# Design review of a nanobody against an Arabidopsis OTU domain

The target was the OTU domain of OVARIAN TUMOR DOMAIN-containing deubiquitinating enzyme 4 from Arabidopsis thaliana.

Target sequence: YSIIGIPGDGRCLFRSVAHGFCLRSGKLAPGEKMQRELADELRTRVADEFIQRRQETEWFVEGDFDTYVRQIRDPHVWGGEPELFMASHVLQMPITVYMKDDKAGGLISIAEYGQEYGKDDPIRVLYHGFGHYDALLLH

Starting nanobody, numbered sequentially along the chain: QVQLVESGGGMVQPGGSLRLSCAASGFSIRTHSMSWVRRAPGKGPEWVSTIMAISGTISYADSVKGRFTISRDNAKNTLYLQMNSLKPEDTALYYCATEEGGGYEPKVHWGQGTQVTVSS

Here is the predicted structure of the unmutated complex.
Amino acid sequence: YSIIGIPGDGRCLFRSVAHGFCLRSGKLAPGEKMQRELADELRTRVADEFIQRRQETEWFVEGDFDTYVRQIRDPHVWGGEPELFMASHVLQMPITVYMKDDKAGGLISIAEYGQEYGKDDPIRVLYHGFGHYDALLLH
Amino acid sequence: QVQLVESGGGMVQPGGSLRLSCAASGFSIRTHSMSWVRRAPGKGPEWVSTIMAISGTISYADSVKGRFTISRDNAKNTLYLQMNSLKPEDTALYYCATEEGGGYEPKVHWGQGTQVTVSS
Repeated sequence: YSIIGIPGDGRCLFRSVAHGFCLRSGKLAPGEKMQRELADELRTRVADEFIQRRQETEWFVEGDFDTYVRQIRDPHVWGGEPELFMASHVLQMPITVYMKDDKAGGLISIAEYGQEYGKDDPIRVLYHGFGHYDALLLH
Repeated sequence: QVQLVESGGGMVQPGGSLRLSCAASGFSIRTHSMSWVRRAPGKGPEWVSTIMAISGTISYADSVKGRFTISRDNAKNTLYLQMNSLKPEDTALYYCATEEGGGYEPKVHWGQGTQVTVSS
């Protein structure tokens, strides 16, 4: 497998997912400017998806729902599991999250989202344990 | 206000069992992914297990798979780690942890840890 390093600038979840979407769609890997623009677009669509799916998303949002959605629209706010879940709906594609096993050096799948959109060739991201995500390519 | 308090550690012989608890306050464990992490003497943190809030996925490090079981009781707001077939290499300070998105910096909350010692 290959790790595609992503800047830790609050966009890393969205950058990682957007990068994987491009590759899965048969496009070239995006450059820095394109990756940022796609990440920001994805973030906006994810925020809208929260609103469209409020009945099924409100239960996993801690605190005020409207405040949460407003905060996630800010391009410097770090995303997490709720945003991965919504991103799978926005893109209508499965997303799989991995961690590295510190001792074994291999990859462990720790979450799957969007399996209703198929199980083949998910968008793959690597979670590092401190809110940071990188894009992941399996060969 | 977010607090995690681990308990249930102790000294056991190889092959023994322990059940760790992590009592959470200031947030609901139902809405947060929860992990167990351990730190052996002279070593850095080692991820042990995670239970995801939304997907419900449970995962383990290869070194503990088949021997450890993570679970939660949402009504008690408590995370558990059942540890069976303990080995000397499982000796460590065990922490529960949770991570939050939605802020301008990543936040990881840790407990104080509970000591597990596996020796003859």

All structures and outcomes here came from computed predictions, not from measurements.

## CDR3 beside target Y127 and F130

The first mutant, E to V at position 99, was a poorer predicted binder than the starting design, which remained the running best. The glutamate had lain against target Y127 and hydrogen-bonded to it. Valine still touched that residue but bonded through its backbone, and a main-chain bond between binder G102 and target W78 disappeared. The short, branched side chain may have shifted the loop.

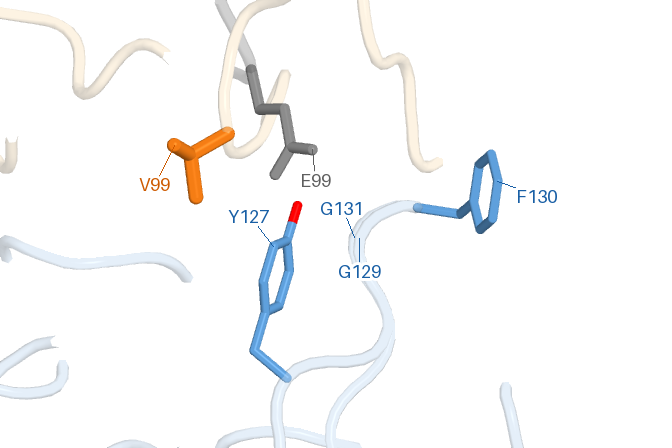
E to V at position 99 near target Y127 and F130, with the old side chain in gray, the new one in orange and target residues in blue. Here and below, any dashes link polar atoms that lie close in one sampled model; a bond that most other predictions lack is treated as absent in the text.

Changing V to I at position 108 made no appreciable difference to predicted binding and was not kept. Both side chains rested on target F130. Contacts elsewhere rearranged, including the loss of a salt bridge between binder E46 and target K103, but the extra carbon itself found no new partner.

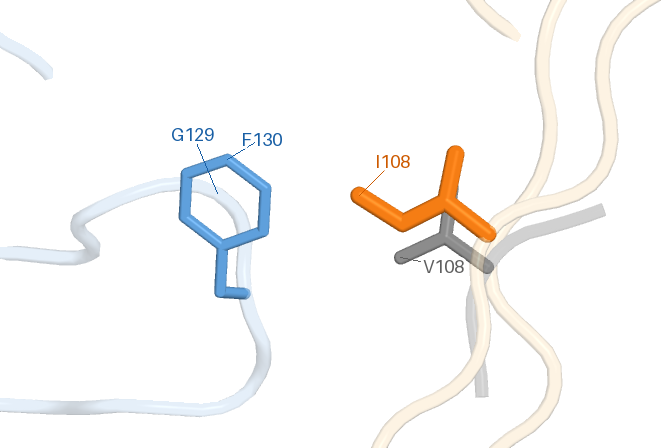
V to I at position 108, with target G129 and F130.

## CDR1 and CDR2 around target E81

The calculation was indifferent to S to A at position 33, and the running best stayed as it was. This CDR1 serine had hydrogen-bonded to target E81, which alanine, lacking a hydroxyl, only grazed. Binder E99 meanwhile gained contacts with target F130.

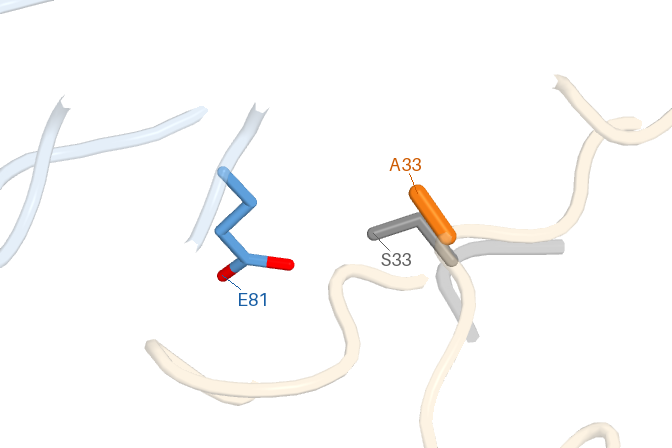
S to A at position 33, with target E81.

S to G at position 33 likewise left predicted binding about level and was set aside. Glycine also gave up the bond to target E81, this time with no gain elsewhere, which suggested that the serine's hydrogen bond contributed little.

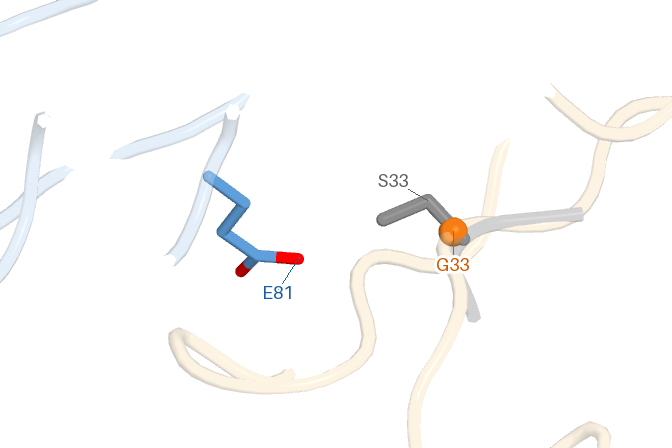
S to G at position 33, with target E81.

In CDR2, M to F at position 52 was predicted to diminish binding and was dropped. Methionine had fitted against target E81 and A111. The mutant could not be placed reliably on the target, so its contacts were unknown. A rigid ring may have been unable to occupy a space that suited a flexible chain.

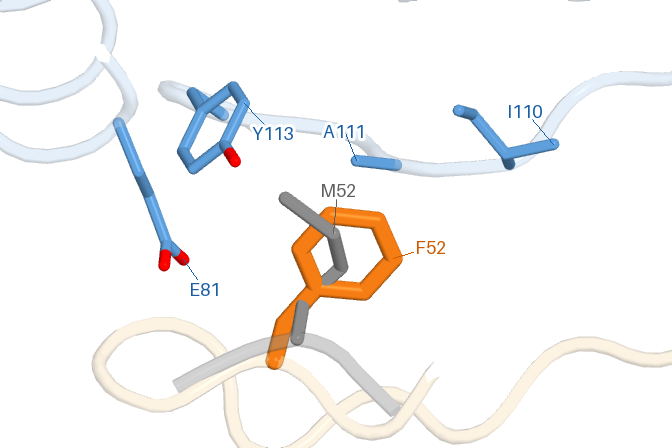
M to F at position 52, with target E81, I110, A111 and Y113.

I to T at position 58 was disfavored by the calculation, so isoleucine stayed. Neither residue had a consistent contact with the target. Nearby, however, binder S55 lost touch with target Y113, and binder T57 with target I110. The effect was probably indirect, with the smaller, more polar residue giving CDR2 less support.

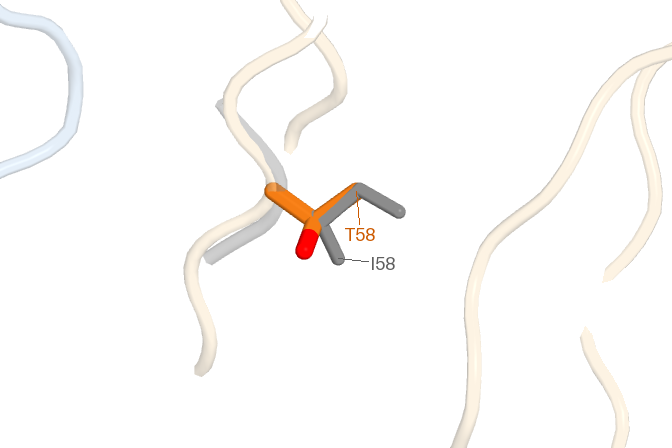
I to T at position 58, with no target residue close enough to be drawn.

## The surfaces around target F60 and W78

A double mutant, I to Y at position 54 with P to F at position 106, was a far poorer predicted binder and was discarded. In CDR2, I54 had nestled among target F60, E81, P82 and F85 while its backbone bonded to E81. In CDR3, P106 had rested on target W78. No dependable model of the mutant complex emerged. Either new ring might have crowded the interface, and this mutant could not separate their effects.

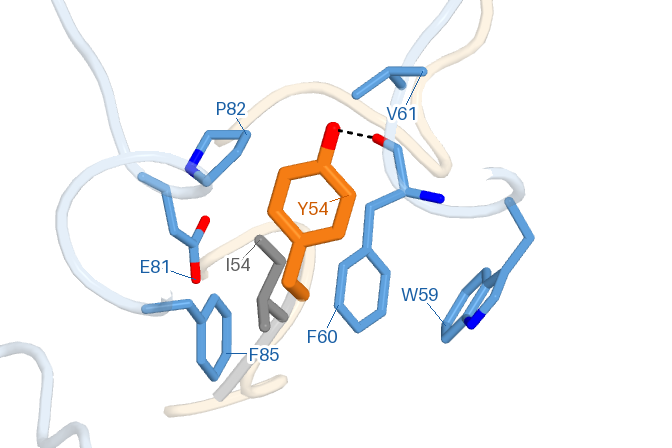
I to Y at position 54, with target W59, F60, E81, P82 and F85.

With T to F at position 31, predicted binding was essentially unchanged, and threonine was retained. This CDR1 residue had touched target F60 and hydrogen-bonded to target E62. Phenylalanine spread across target F60, V61 and E62 but could not make that bond, so broader packing may have roughly offset the lost polar contact.

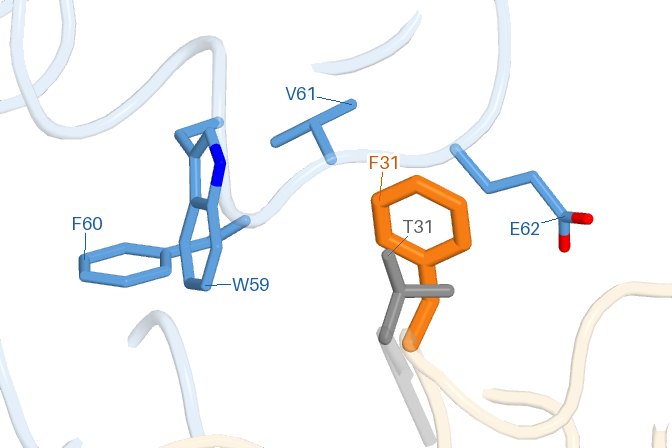
T to F at position 31, with target W59, F60, V61 and E62.

I to V at position 54 was predicted to diminish binding sharply and was rejected. Valine is only one carbon smaller than isoleucine, yet the mutant had no trustworthy bound arrangement. The largely hydrophobic site formed by target F60, P82 and F85 appeared to need filling closely.

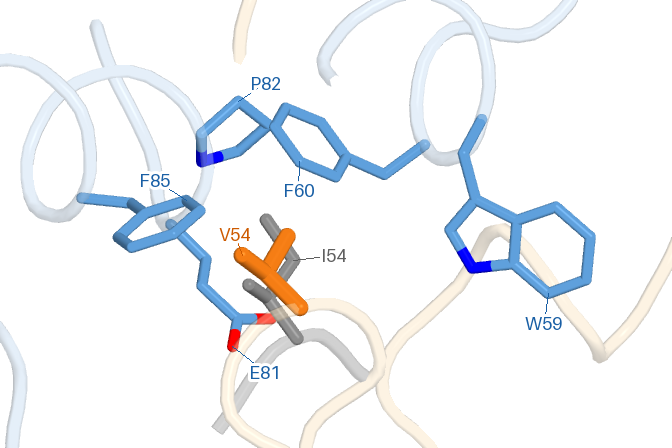
I to V at position 54, with target W59, F60, E81, P82 and F85.

The calculation disfavored Y to S at position 104, leaving the running best unchanged. The CDR3 tyrosine had lain along target D74, H76 and V77 and hydrogen-bonded to D74. Serine made only a backbone bond to target W78, which probably could not replace the ring's coverage of this target loop.

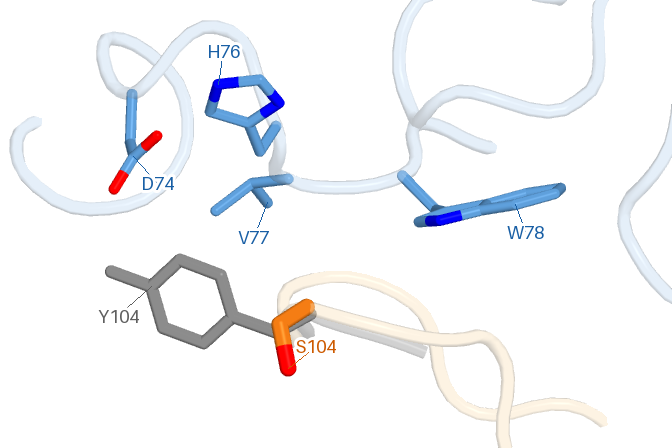
Y to S at position 104, with target D74, H76, V77 and W78.

S to Y at position 55 gave neither a better nor a poorer predicted binder and was not carried forward. The CDR2 serine had touched target Y113 and bonded through its backbone to target E81. Tyrosine reached both F85 and Y113 on the target, but the backbone bond was lost, as were the bond from binder S33 to target E81 and the salt bridge from binder E46 to target K103. The gains and losses seemed to cancel.

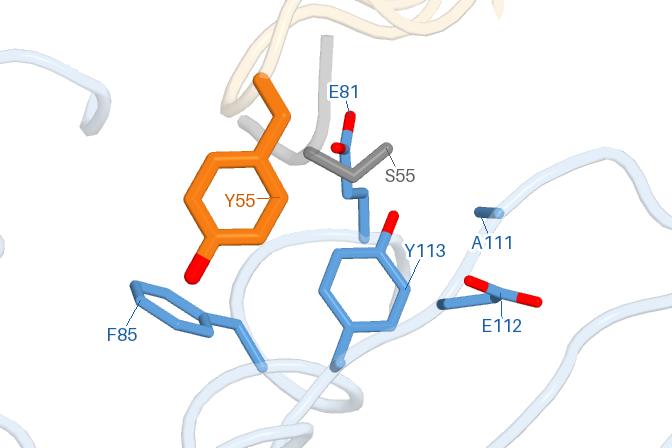
S to Y at position 55, with target E81, F85, A111 and Y113.

I to L at position 54 was strongly disfavored by the calculation, and the starting design remained the running best. The contacts of isoleucine with target F60, E81, P82 and F85 gave way to a complex too uncertain to interpret. Since leucine has the same size and similar hydrophobicity but branches at a different carbon, the site probably selected for shape as well as bulk.

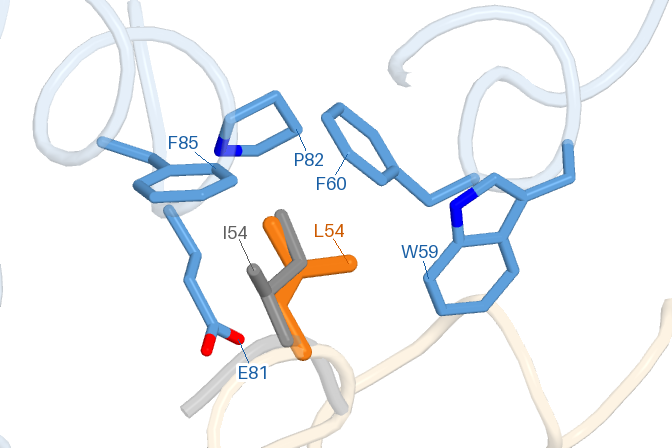
I to L at position 54, with target W59, F60, E81, P82 and F85.

## Polar contacts at target E62 and Y127

S to T at position 28 was predicted to boost binding slightly, and this mutant became the running best. The CDR1 serine had scarcely reached target E62, whereas threonine hydrogen-bonded to it. Both carry a hydroxyl, so the added methyl group may have helped orient it toward the carboxylate.

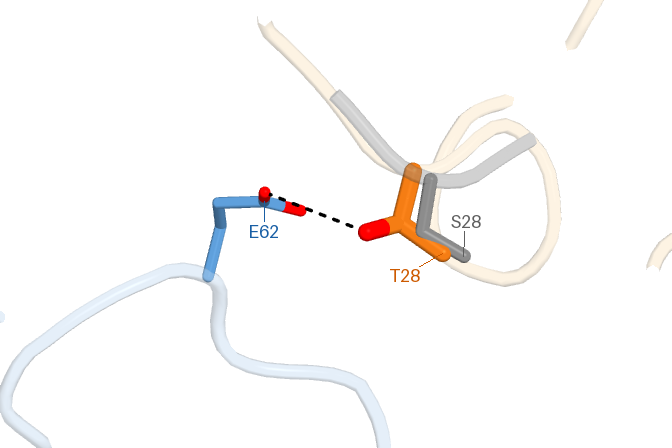
S to T at position 28, with target E62.

On that background, E to M at position 99 had little effect on predicted binding and was not adopted. Glutamate had touched target Y127 and F130 and hydrogen-bonded to Y127 and to the backbones of F130 and G131. Methionine still lay against Y127 and bonded to it through its backbone. Taken with the valine result, this suggested that a long side chain mattered more here than a charge.

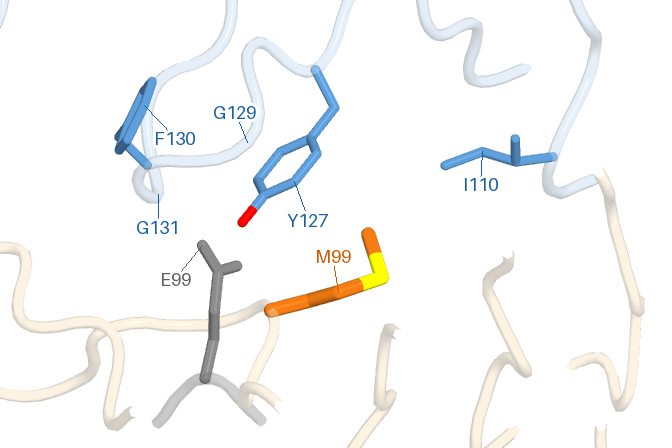
E to M at position 99, with target I110, Y127, F130 and G131.

## CDR2 along the target strand from S109 to E112

Combining S to K at position 33 with T to L at position 57 produced a poorer predicted binder, and neither mutation was kept. Lysine traded the serine's bond to target E81 for packing and a hydrogen bond at target Y127. Leucine covered target I110 and A111, just as threonine had. These contacts did not explain the decline, and neither mutation could be singled out.

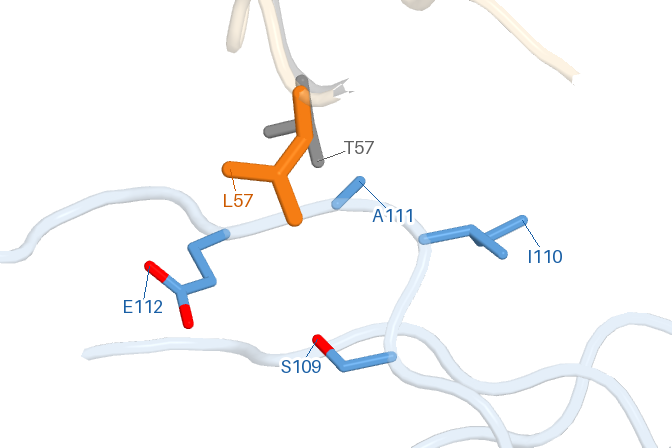
T to L at position 57, with target S109, I110, A111 and E112.

T to Q at position 57 was favored by the calculation and joined T28 in the running best. Glutamine preserved the packing against target I110 and A111 and added hydrogen bonds to both the side chain and the backbone of target S109. Its longer reach and terminal amide seemed well suited to the polar groups along this strand.

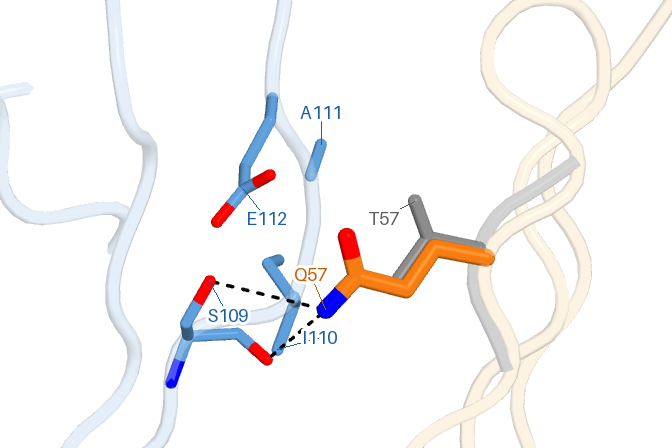
T to Q at position 57, with target S109, I110, A111 and E112.

## CDR3 against target W78

E to P at position 105 was predicted to diminish binding and was left behind. Glutamate had only brushed target W78, and proline sat against it more fully. However, the backbones of binder G102 and Y104 both lost their hydrogen bonds to W78. Proline restricts the main chain and may have bent CDR3 away from the shape those bonds required.

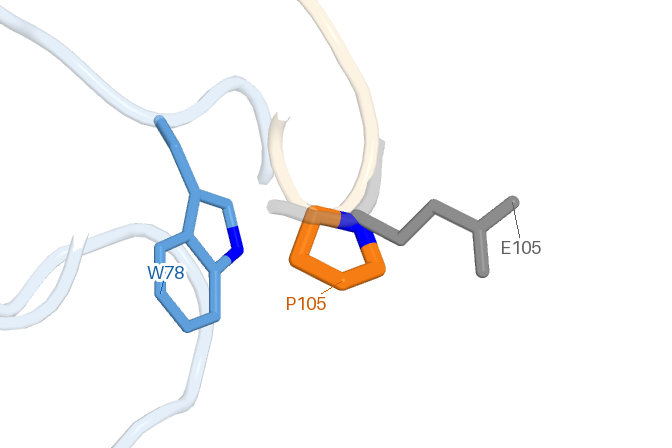
E to P at position 105, with target W78.

The mutant pairing S to N at position 33 with P to W at position 106 was a better predicted binder, and both mutations entered the running best. Asparagine lost the serine's bond to target E81 and hardly met that residue. Where proline had contacted only target W78, tryptophan extended across target W78, G80, Y127, F130 and G131. A broad ring on this aromatic patch was a plausible source of the gain, but neither mutation was tested alone.

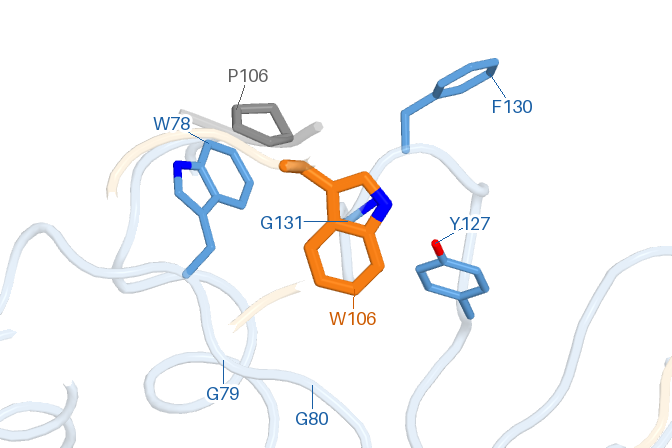
P to W at position 106, with target W78, G80, Y127, F130 and G131.

## The whole interface

The best design overall carried S to T at position 28, S to N at position 33, T to Q at position 57 and P to W at position 106. It was a far better predicted binder than the starting nanobody, although confidence in its modelled interface was only moderate.

Final sequence: QVQLVESGGGMVQPGGSLRLSCAASGFTIRTHNMSWVRRAPGKGPEWVSTIMAISGQISYADSVKGRFTISRDNAKNTLYLQMNSLKPEDTALYYCATEEGGGYEWKVHWGQGTQVTVSS

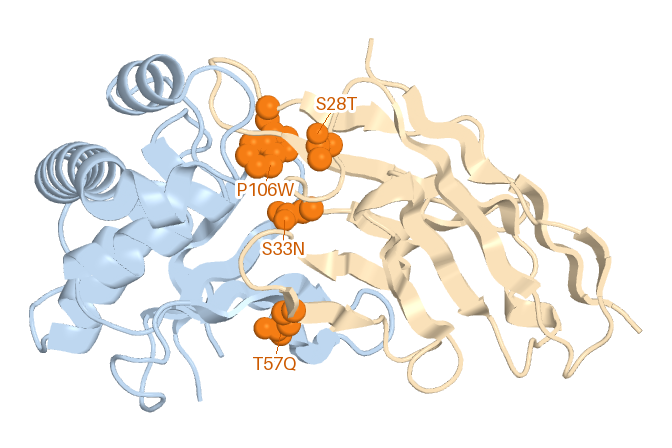
The final complex, with the target in pale blue, the binder in pale orange and the side chains that differ from the start as orange spheres.

The predictions favored a closely fitted CDR2, above all isoleucine at binder position 54 against target F60, P82 and F85. Beside it, they preferred flexible methionine at 52 and isoleucine at 58, with glutamine at 57 bonding to the target strand around S109. In CDR1, threonine at 28 offered a small predicted benefit at target E62, while position 33 did not need its hydrogen bond to target E81.

In CDR3, the predictions favored a long side chain at 99, tyrosine at 104 and a backbone able to bond to target W78. Tryptophan at 106 was favored in the company of asparagine at 33. Extra bulk at 31, 55 or 108 brought no computed advantage. The changes the calculation argued against were valine at 99, serine at 104, proline at 105, phenylalanine at 52, threonine at 58 and, most strongly, even conservative replacements of binder I54.